# Designing a minibinder around an acyltransferase's tryptophan

A tryptophan sits on a strand of this acyltransferase, offering a broad aromatic surface amid hydrophobic and charged neighbours. Our binder is a 66-residue miniprotein. All structures and binding changes here come from computation, and none has been observed experimentally.

Target: MLKLFVAEIRSWKIKDGVTIWFPEGVRIGRHVTINEGVFLDGFGGLSIGNHCRIAHGCSFISEDHVFDDPDTPIWQQGKRASPITLEDDVWCGCGVKVMRGVTIGRGSVIAAGSVVTRSIPPNSIAMGVPARVVRTRGTGGDRGPAA

Starting binder: RRPRRGHLRLKGEAELDVEELPNGRARIRVYFNGKLVFKEERPASKATAELLQRIFFAVAYARSPQ

The predicted pose of the binder on its target:
Amino acid sequence: MLKLFVAEIRSWKIKDGVTIWFPEGVRIGRHVTINEGVFLDGFGGLSIGNHCRIAHGCSFISEDHVFDDPDTPIWQQGKRASPITLEDDVWCGCGVKVMRGVTIGRGSVIAAGSVVTRSIPPNSIAMGVPARVVRTRGTGGDRGPAA
Amino acid sequence: RRPRRGHLRLKGEAELDVEELPNGRARIRVYFNGKLVFKEERPASKATAELLQRIFFAVAYARSPQ
């Protein structure tokens, strides 16, 4: 059966200090550990794929304020919401921040402290503020020293 | 805009363990700080999978004073 295979083995461990807003908007796959102090905002939707590793202090923020009109107080302009998706086998280093609408592709690694504002392709290593892809996982040919 | 319902901050560690059984059923167990605090068997179906989050968050919220 489709997603029910999630039920075959230990699915989740969510550690001390994790904060979840709008939990009905959060979906978590098999074998996910969410470490201490992680912030999960499900307002715009948040999906975490199978085997993801979320280090301590990460934040997943599926919404933000509209501020397009400088003549209106920000709190009166409403919010935008878009889903965040971590595909299977994603590793987010400690303190990573992921913004609304981002998809992090399967097998990608986000270095600690990065701020991810745009989607990351599969099998990528990304870092920085804002995060940029710096190489592909496990392939010397793409970005080897000779490139 | 959905109103803010649950604000879950764990004061401890919660674990969801789900095992699919041979007869097409699922065994759901929730642990808090290593102790089993909820268990149930249900059909291993899409409906059960969708319910896991509600079960887990309800149990974890009940154990974490807010």

That tryptophan is the target's Trp12. The starting binder's two strands form backbone hydrogen bonds with the target between Trp12 and Ile20. Its helix lays Phe56 and Phe57 on hydrophobic side chains, and its N-terminal loop reaches the target's Trp21, Phe22 and Glu24. Each candidate mutates the best design so far and is compared with it.

## Candidate 1: p.Gly6Pro

The mutation p.Gly6Pro is predicted to be tolerated. The binder's Gly6, in the N-terminal loop, only grazes the target's Trp21, so there may be little to lose. The proline variant's placement is uncertain, and the starting design stays.

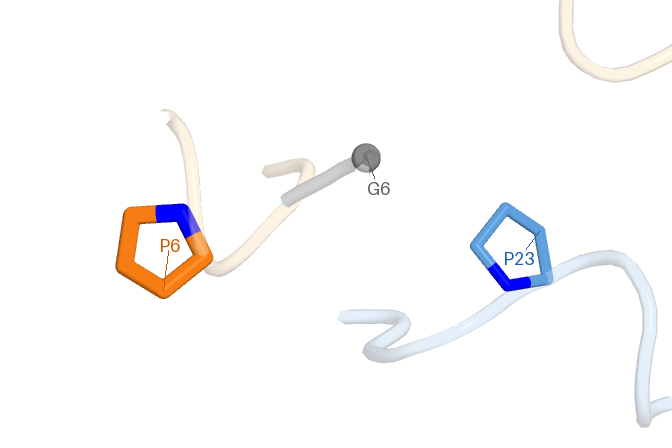
An overlay of p.Gly6Pro near Pro23, with the old residue gray, the new one orange and the target blue. These views use one predicted model apiece and draw its polar contacts as dashes; only those that persist from model to model count as bonds in the text.

## Candidate 2: p.Ala14Gly and p.Glu50Tyr

With p.Ala14Gly and p.Glu50Tyr, the binder is predicted to bind more weakly. Its Ala14, in the second strand, pairs with the backbone of the target's Ile14, while Glu50 in the helix has no lasting contact. Glycine may loosen the strand, but with two changes and no reliable structure, that is conjecture. Neither is kept.

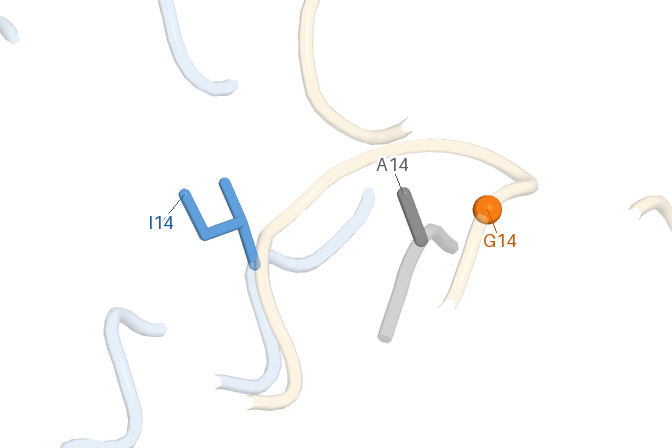
The mutation p.Ala14Gly is overlaid on the earlier pose beside the target's Ile14.

## Candidate 3: p.Arg4Lys

For p.Arg4Lys, predicted binding is about the same. The binder's Arg4 rests against the target's Trp21 and Phe22, whereas lysine finds no regular partner. This loop contact appears dispensable, though arginine stays.

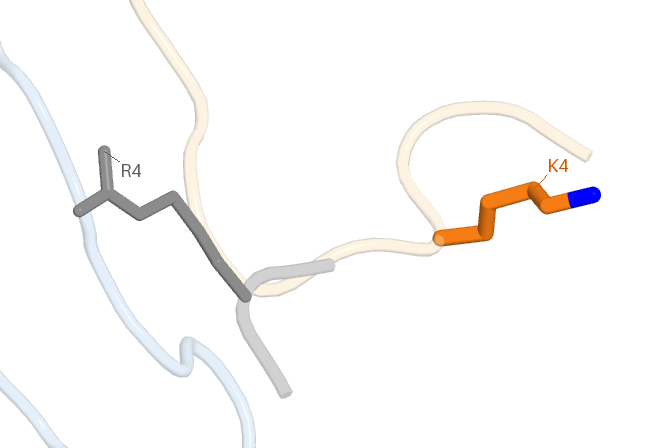
The old and new side chains of p.Arg4Lys are overlaid, with no target residue close enough to draw.

## Candidate 4: p.Arg5Leu, p.Gly6Pro and p.Glu20Asp

Together, p.Arg5Leu, p.Gly6Pro and p.Glu20Asp are predicted to be advantageous. Where the binder's Arg5 skimmed the target's Phe22 and Glu24, leucine settles against Pro23 and Glu24, with a backbone hydrogen bond to the latter. The binder's Pro6 brushes that same proline, and Asp20, in the second strand, gains contact with the target's Ala7.

A stiffer, more hydrophobic loop may sit better here, although no single mutation can be credited. All three carry forward.

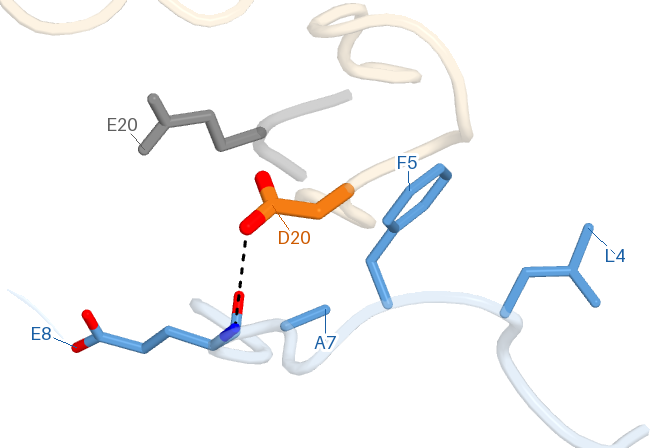
The mutation p.Glu20Asp is shown near the target's Leu4, Phe5, Ala7 and Glu8.

## Candidate 5: p.Glu50Tyr

On its own, p.Glu50Tyr is predicted to be neutral. Neither side chain at this helix position holds on to the target. That casts suspicion on the glycine in candidate 2, albeit in a different background. Glutamate stays for this round.

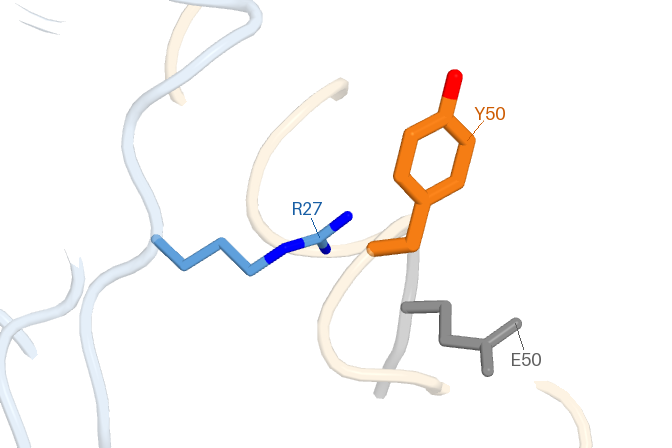
The mutation p.Glu50Tyr is shown with the target's Arg27.

## Candidate 6: p.Lys11Val and p.Phe56Lys

Combining p.Lys11Val with p.Phe56Lys is predicted to be severely damaging. The binder's Lys11, in a loop, hardly meets the target's Asp16, but Phe56 lies against Trp12 and Ile14. Putting a charge on that hydrophobic surface is the likelier problem, though the mutations are not separated and the complex cannot be modelled with confidence. Both are dropped.

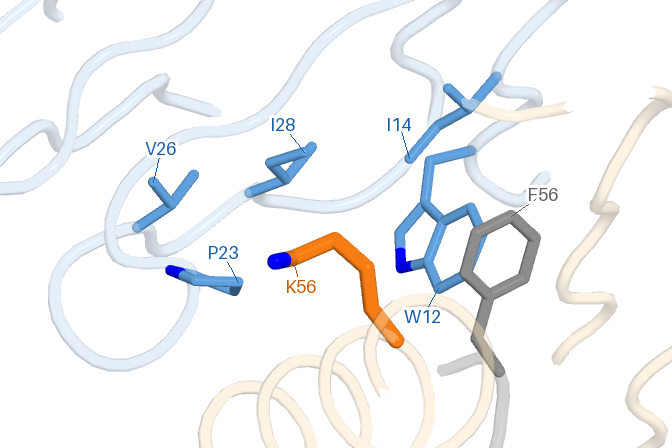
The mutation p.Phe56Lys is shown among the target's Trp12, Ile14, Pro23, Val26 and Ile28.

## Candidate 7: p.Gly12Tyr

The p.Gly12Tyr variant is predicted to bind more weakly. The binder's Gly12 lies in the loop between its strands, where its backbone hydrogen-bonds to the target's Asp16. Glycine can adopt angles that are costly for other residues, so tyrosine may distort this turn. No dependable pose emerges to check that idea, and glycine stays.

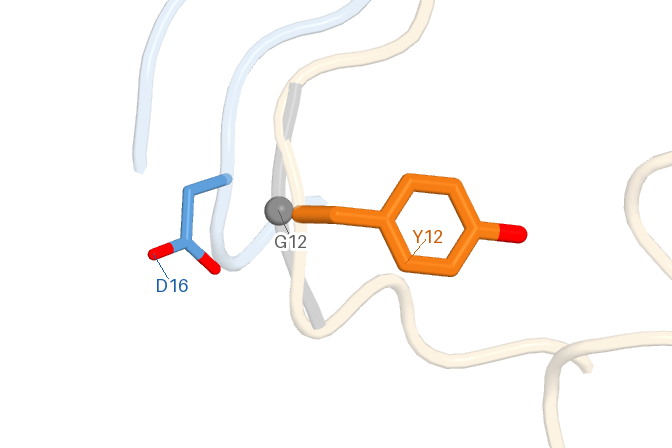
The mutation p.Gly12Tyr is shown beside the target's Asp16.

## Candidate 8: p.Arg9Tyr, p.Gly12His and p.Phe56Ile

A candidate carrying p.Arg9Tyr, p.Gly12His and p.Phe56Ile is predicted to bind far more weakly. The binder's Arg9, in the first strand, has only glancing contact with the target's Gly17, Val18 and Thr19. The other mutations replace the turn glycine and the ring covering the target's Trp12 and Ile14. Either could be costly, but the new arrangement is unresolved, and none is retained.

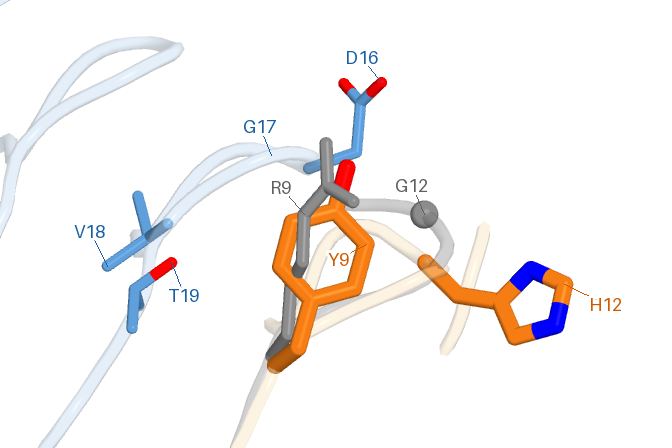
The mutations p.Gly12His and p.Arg9Tyr are shown along the target's Asp16, Gly17, Val18 and Thr19.

## Candidate 9: p.Asp20Ala

Predicted binding hardly moves with p.Asp20Ala. Alanine gives up the aspartate's contact with the target's Ala7, suggesting that this side chain contributed little to candidate 4's gain. The best design so far keeps Asp20.

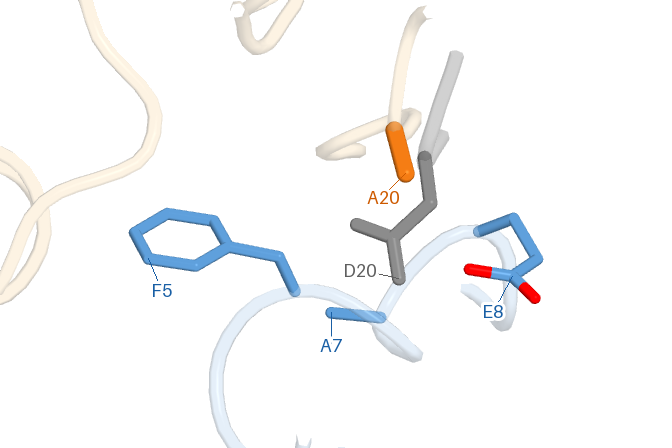
The mutation p.Asp20Ala is shown near the target's Phe5, Ala7 and Glu8.

## Candidate 10: p.Gly12Tyr, p.Val18Asp and p.Gln53Arg

The trio p.Gly12Tyr, p.Val18Asp and p.Gln53Arg is predicted to be highly damaging. The binder's Val18 pairs with the backbone of the target's Arg10, and aspartate is a poor strand former. The binder's Gln53 touches the target's Trp12 and hydrogen-bonds to the backbone of Val26 and Ile28, a spot where arginine may not fit.

The tyrosine is already unfavorable alone, and without a trustworthy structure the further loss cannot be assigned. All three are discarded.

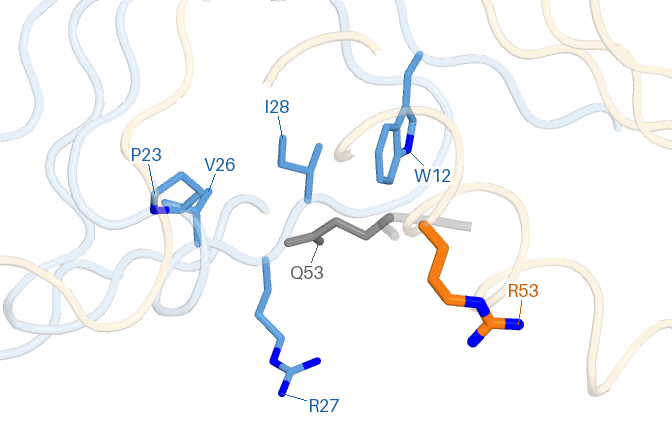
The mutation p.Gln53Arg is overlaid on the earlier pose among the target's Trp12, Val26, Arg27 and Ile28.

## Candidate 11: p.Leu5Tyr and p.Ala14Gly

With p.Leu5Tyr and p.Ala14Gly, the design is predicted to bind much more weakly. Tyrosine may be too bulky for the leucine's place against the target's Pro23 and Glu24, and glycine could again slacken the strand opposite the target's Ile14. Both explanations are tentative because the binding geometry is uncertain. Neither mutation is kept.

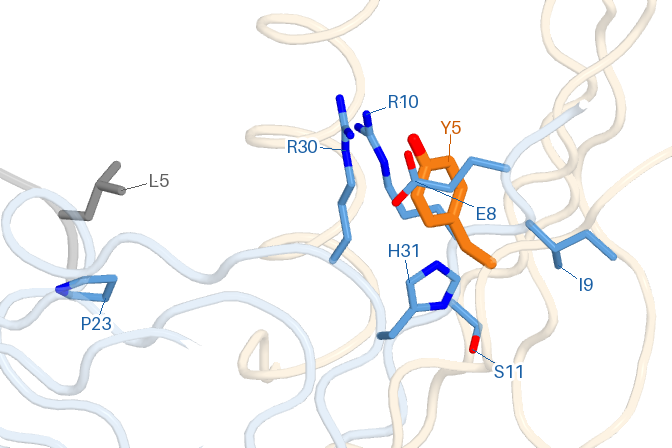
The mutation p.Leu5Tyr is overlaid on the earlier pose, with target residues including Arg10, Pro23 and Arg30.

## Candidate 12: p.Leu16Met

The p.Leu16Met variant is predicted to bind more tightly. Like leucine, methionine pairs with the backbone of the target's Trp12 and leans against that residue, and its flexible, sulfur-containing chain may follow the ring better. Along the same strand, the binder's Asp17 now meets the target's Ile9, and Asp20 forms a salt bridge with the target's Arg10. Methionine carries forward.

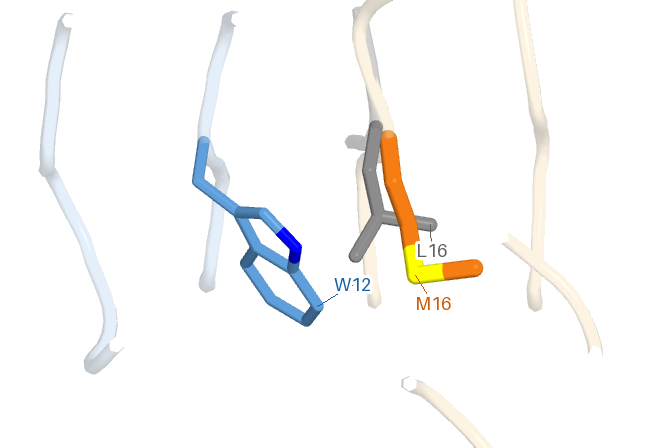
The mutation p.Leu16Met is shown against the target's Trp12.

## Candidate 13: p.Glu15Gln

Next door, p.Glu15Gln is predicted to be advantageous. Both glutamate and glutamine lie against the target's Lys13, which the binder's Phe56 now also reaches. Removing a negative charge beside a lysine is not an obvious gain, and the contacts do not explain it. Glutamine joins the best design so far.

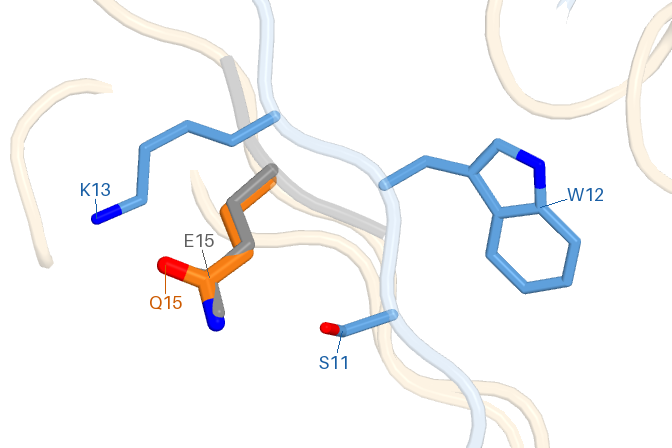
The mutation p.Glu15Gln is shown with the target's Ser11, Trp12 and Lys13.

## Candidate 14: p.Ala14Gln, p.Gln15Arg and p.Asp17Ser

Making p.Ala14Gln, p.Gln15Arg and p.Asp17Ser together is predicted to be very damaging. The binder's Gln14 keeps the backbone bond to the target's Ile14, but Arg15 puts a positive charge against the target's Lys13, and Ser17 largely lets go of Ile9. The binder's Gly12 also loses its backbone pairing with the target's Asp16, and Arg4 its salt bridge with the target's Glu24.

Repulsion and a disturbed turn could both contribute. The set is dropped.

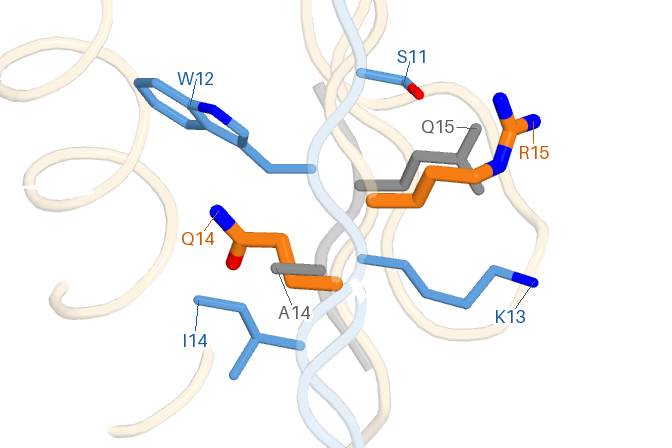
The mutations p.Ala14Gln and p.Gln15Arg are shown opposite the target's Ser11, Trp12, Lys13 and Ile14.

## Candidate 15: p.Ala49Asp and p.Glu50Tyr

Given p.Ala49Asp and p.Glu50Tyr, the binder is predicted to bind more tightly. Its Ala49, in the helix, had no consistent partner, but aspartate forms salt bridges with the target's Arg10 and Arg30 and touches Trp12. The binder's Ala47 adds a backbone hydrogen bond to that same Arg10.

The binder's Tyr50 still stays clear of the target and was neutral alone in an earlier background, so the aspartate probably drives the gain. Both carry forward.

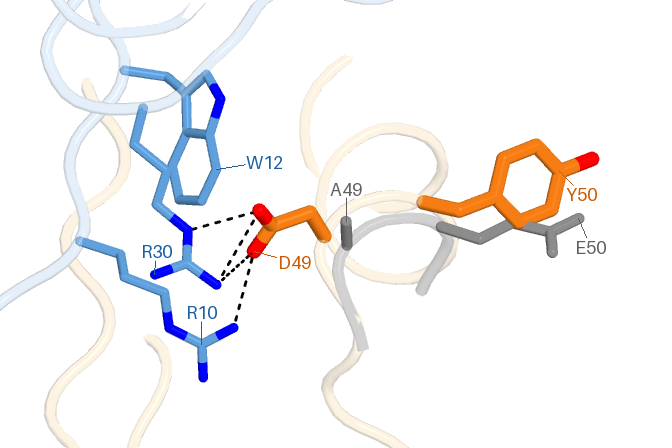
The mutations p.Ala49Asp and p.Glu50Tyr are shown with the target's Arg10, Trp12 and Arg30.

## Candidate 16: p.Phe57Trp

The mutation p.Phe57Trp is predicted to be damaging. The binder's Phe57 nestles among the target's Ile14, Ile20, Pro23, Val26 and Ile28. Tryptophan loses Val26, and the binder's Gln53 loses its hydrogen bond to that residue's backbone, while the binder's Leu8 side chain slips off the target's Ile20. The larger ring seems to crowd the pocket, so phenylalanine stays.

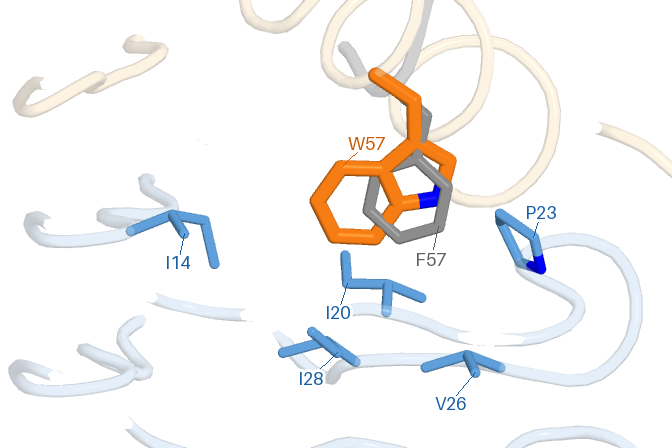
The mutation p.Phe57Trp is shown among the target's Ile14, Ile20, Pro23, Val26 and Ile28.

## The final design

The best design overall is candidate 15, which carries p.Arg5Leu, p.Gly6Pro, p.Glu15Gln, p.Leu16Met, p.Glu20Asp, p.Ala49Asp and p.Glu50Tyr. It is predicted to bind far more tightly than the start, with a confidently modelled interface.

Final binder: RRPRLPHLRLKGEAQMDVEDLPNGRARIRVYFNGKLVFKEERPASKATDYLLQRIFFAVAYARSPQ

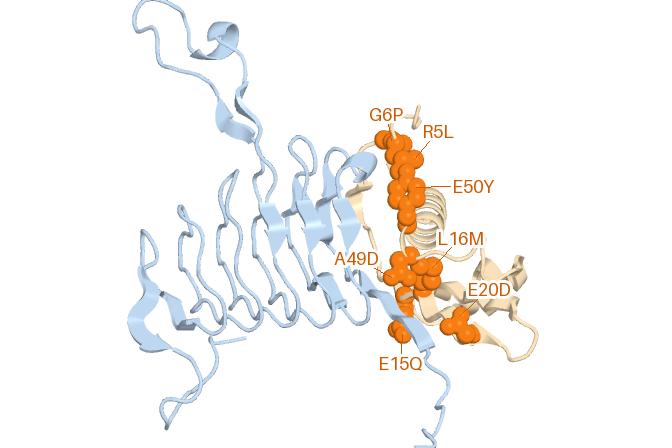
The final complex has the target in pale blue, the binder in pale orange and the changed side chains as orange spheres.

## What this target wants

The predictions favor a binder that pairs its backbone with the target's strands, here through binder positions 8, 10, 12, 14, 16 and 18. Glycine suits the turn at 12, neutral glutamine suits 15, and methionine at 16 does better than leucine against the target's Trp12.

On the binder's helix, they favor Phe56 and Phe57 over the hydrophobic patch, Gln53 bonding to the target's backbone, and an aspartate at 49 between the target's Arg10 and Arg30. The binder's Leu5 appears to suit the target's Pro23, while positions 4, 6, 20 and 50 each tolerate the single substitution tried.

The clearest things to avoid are a bulky residue at binder position 12 and tryptophan at 57. With less certainty, since they appear only in combinations, the predictions also argue against glycine at 14, positive charge at 15, aspartate at 18, and replacing Leu5, Gln53 or Phe56.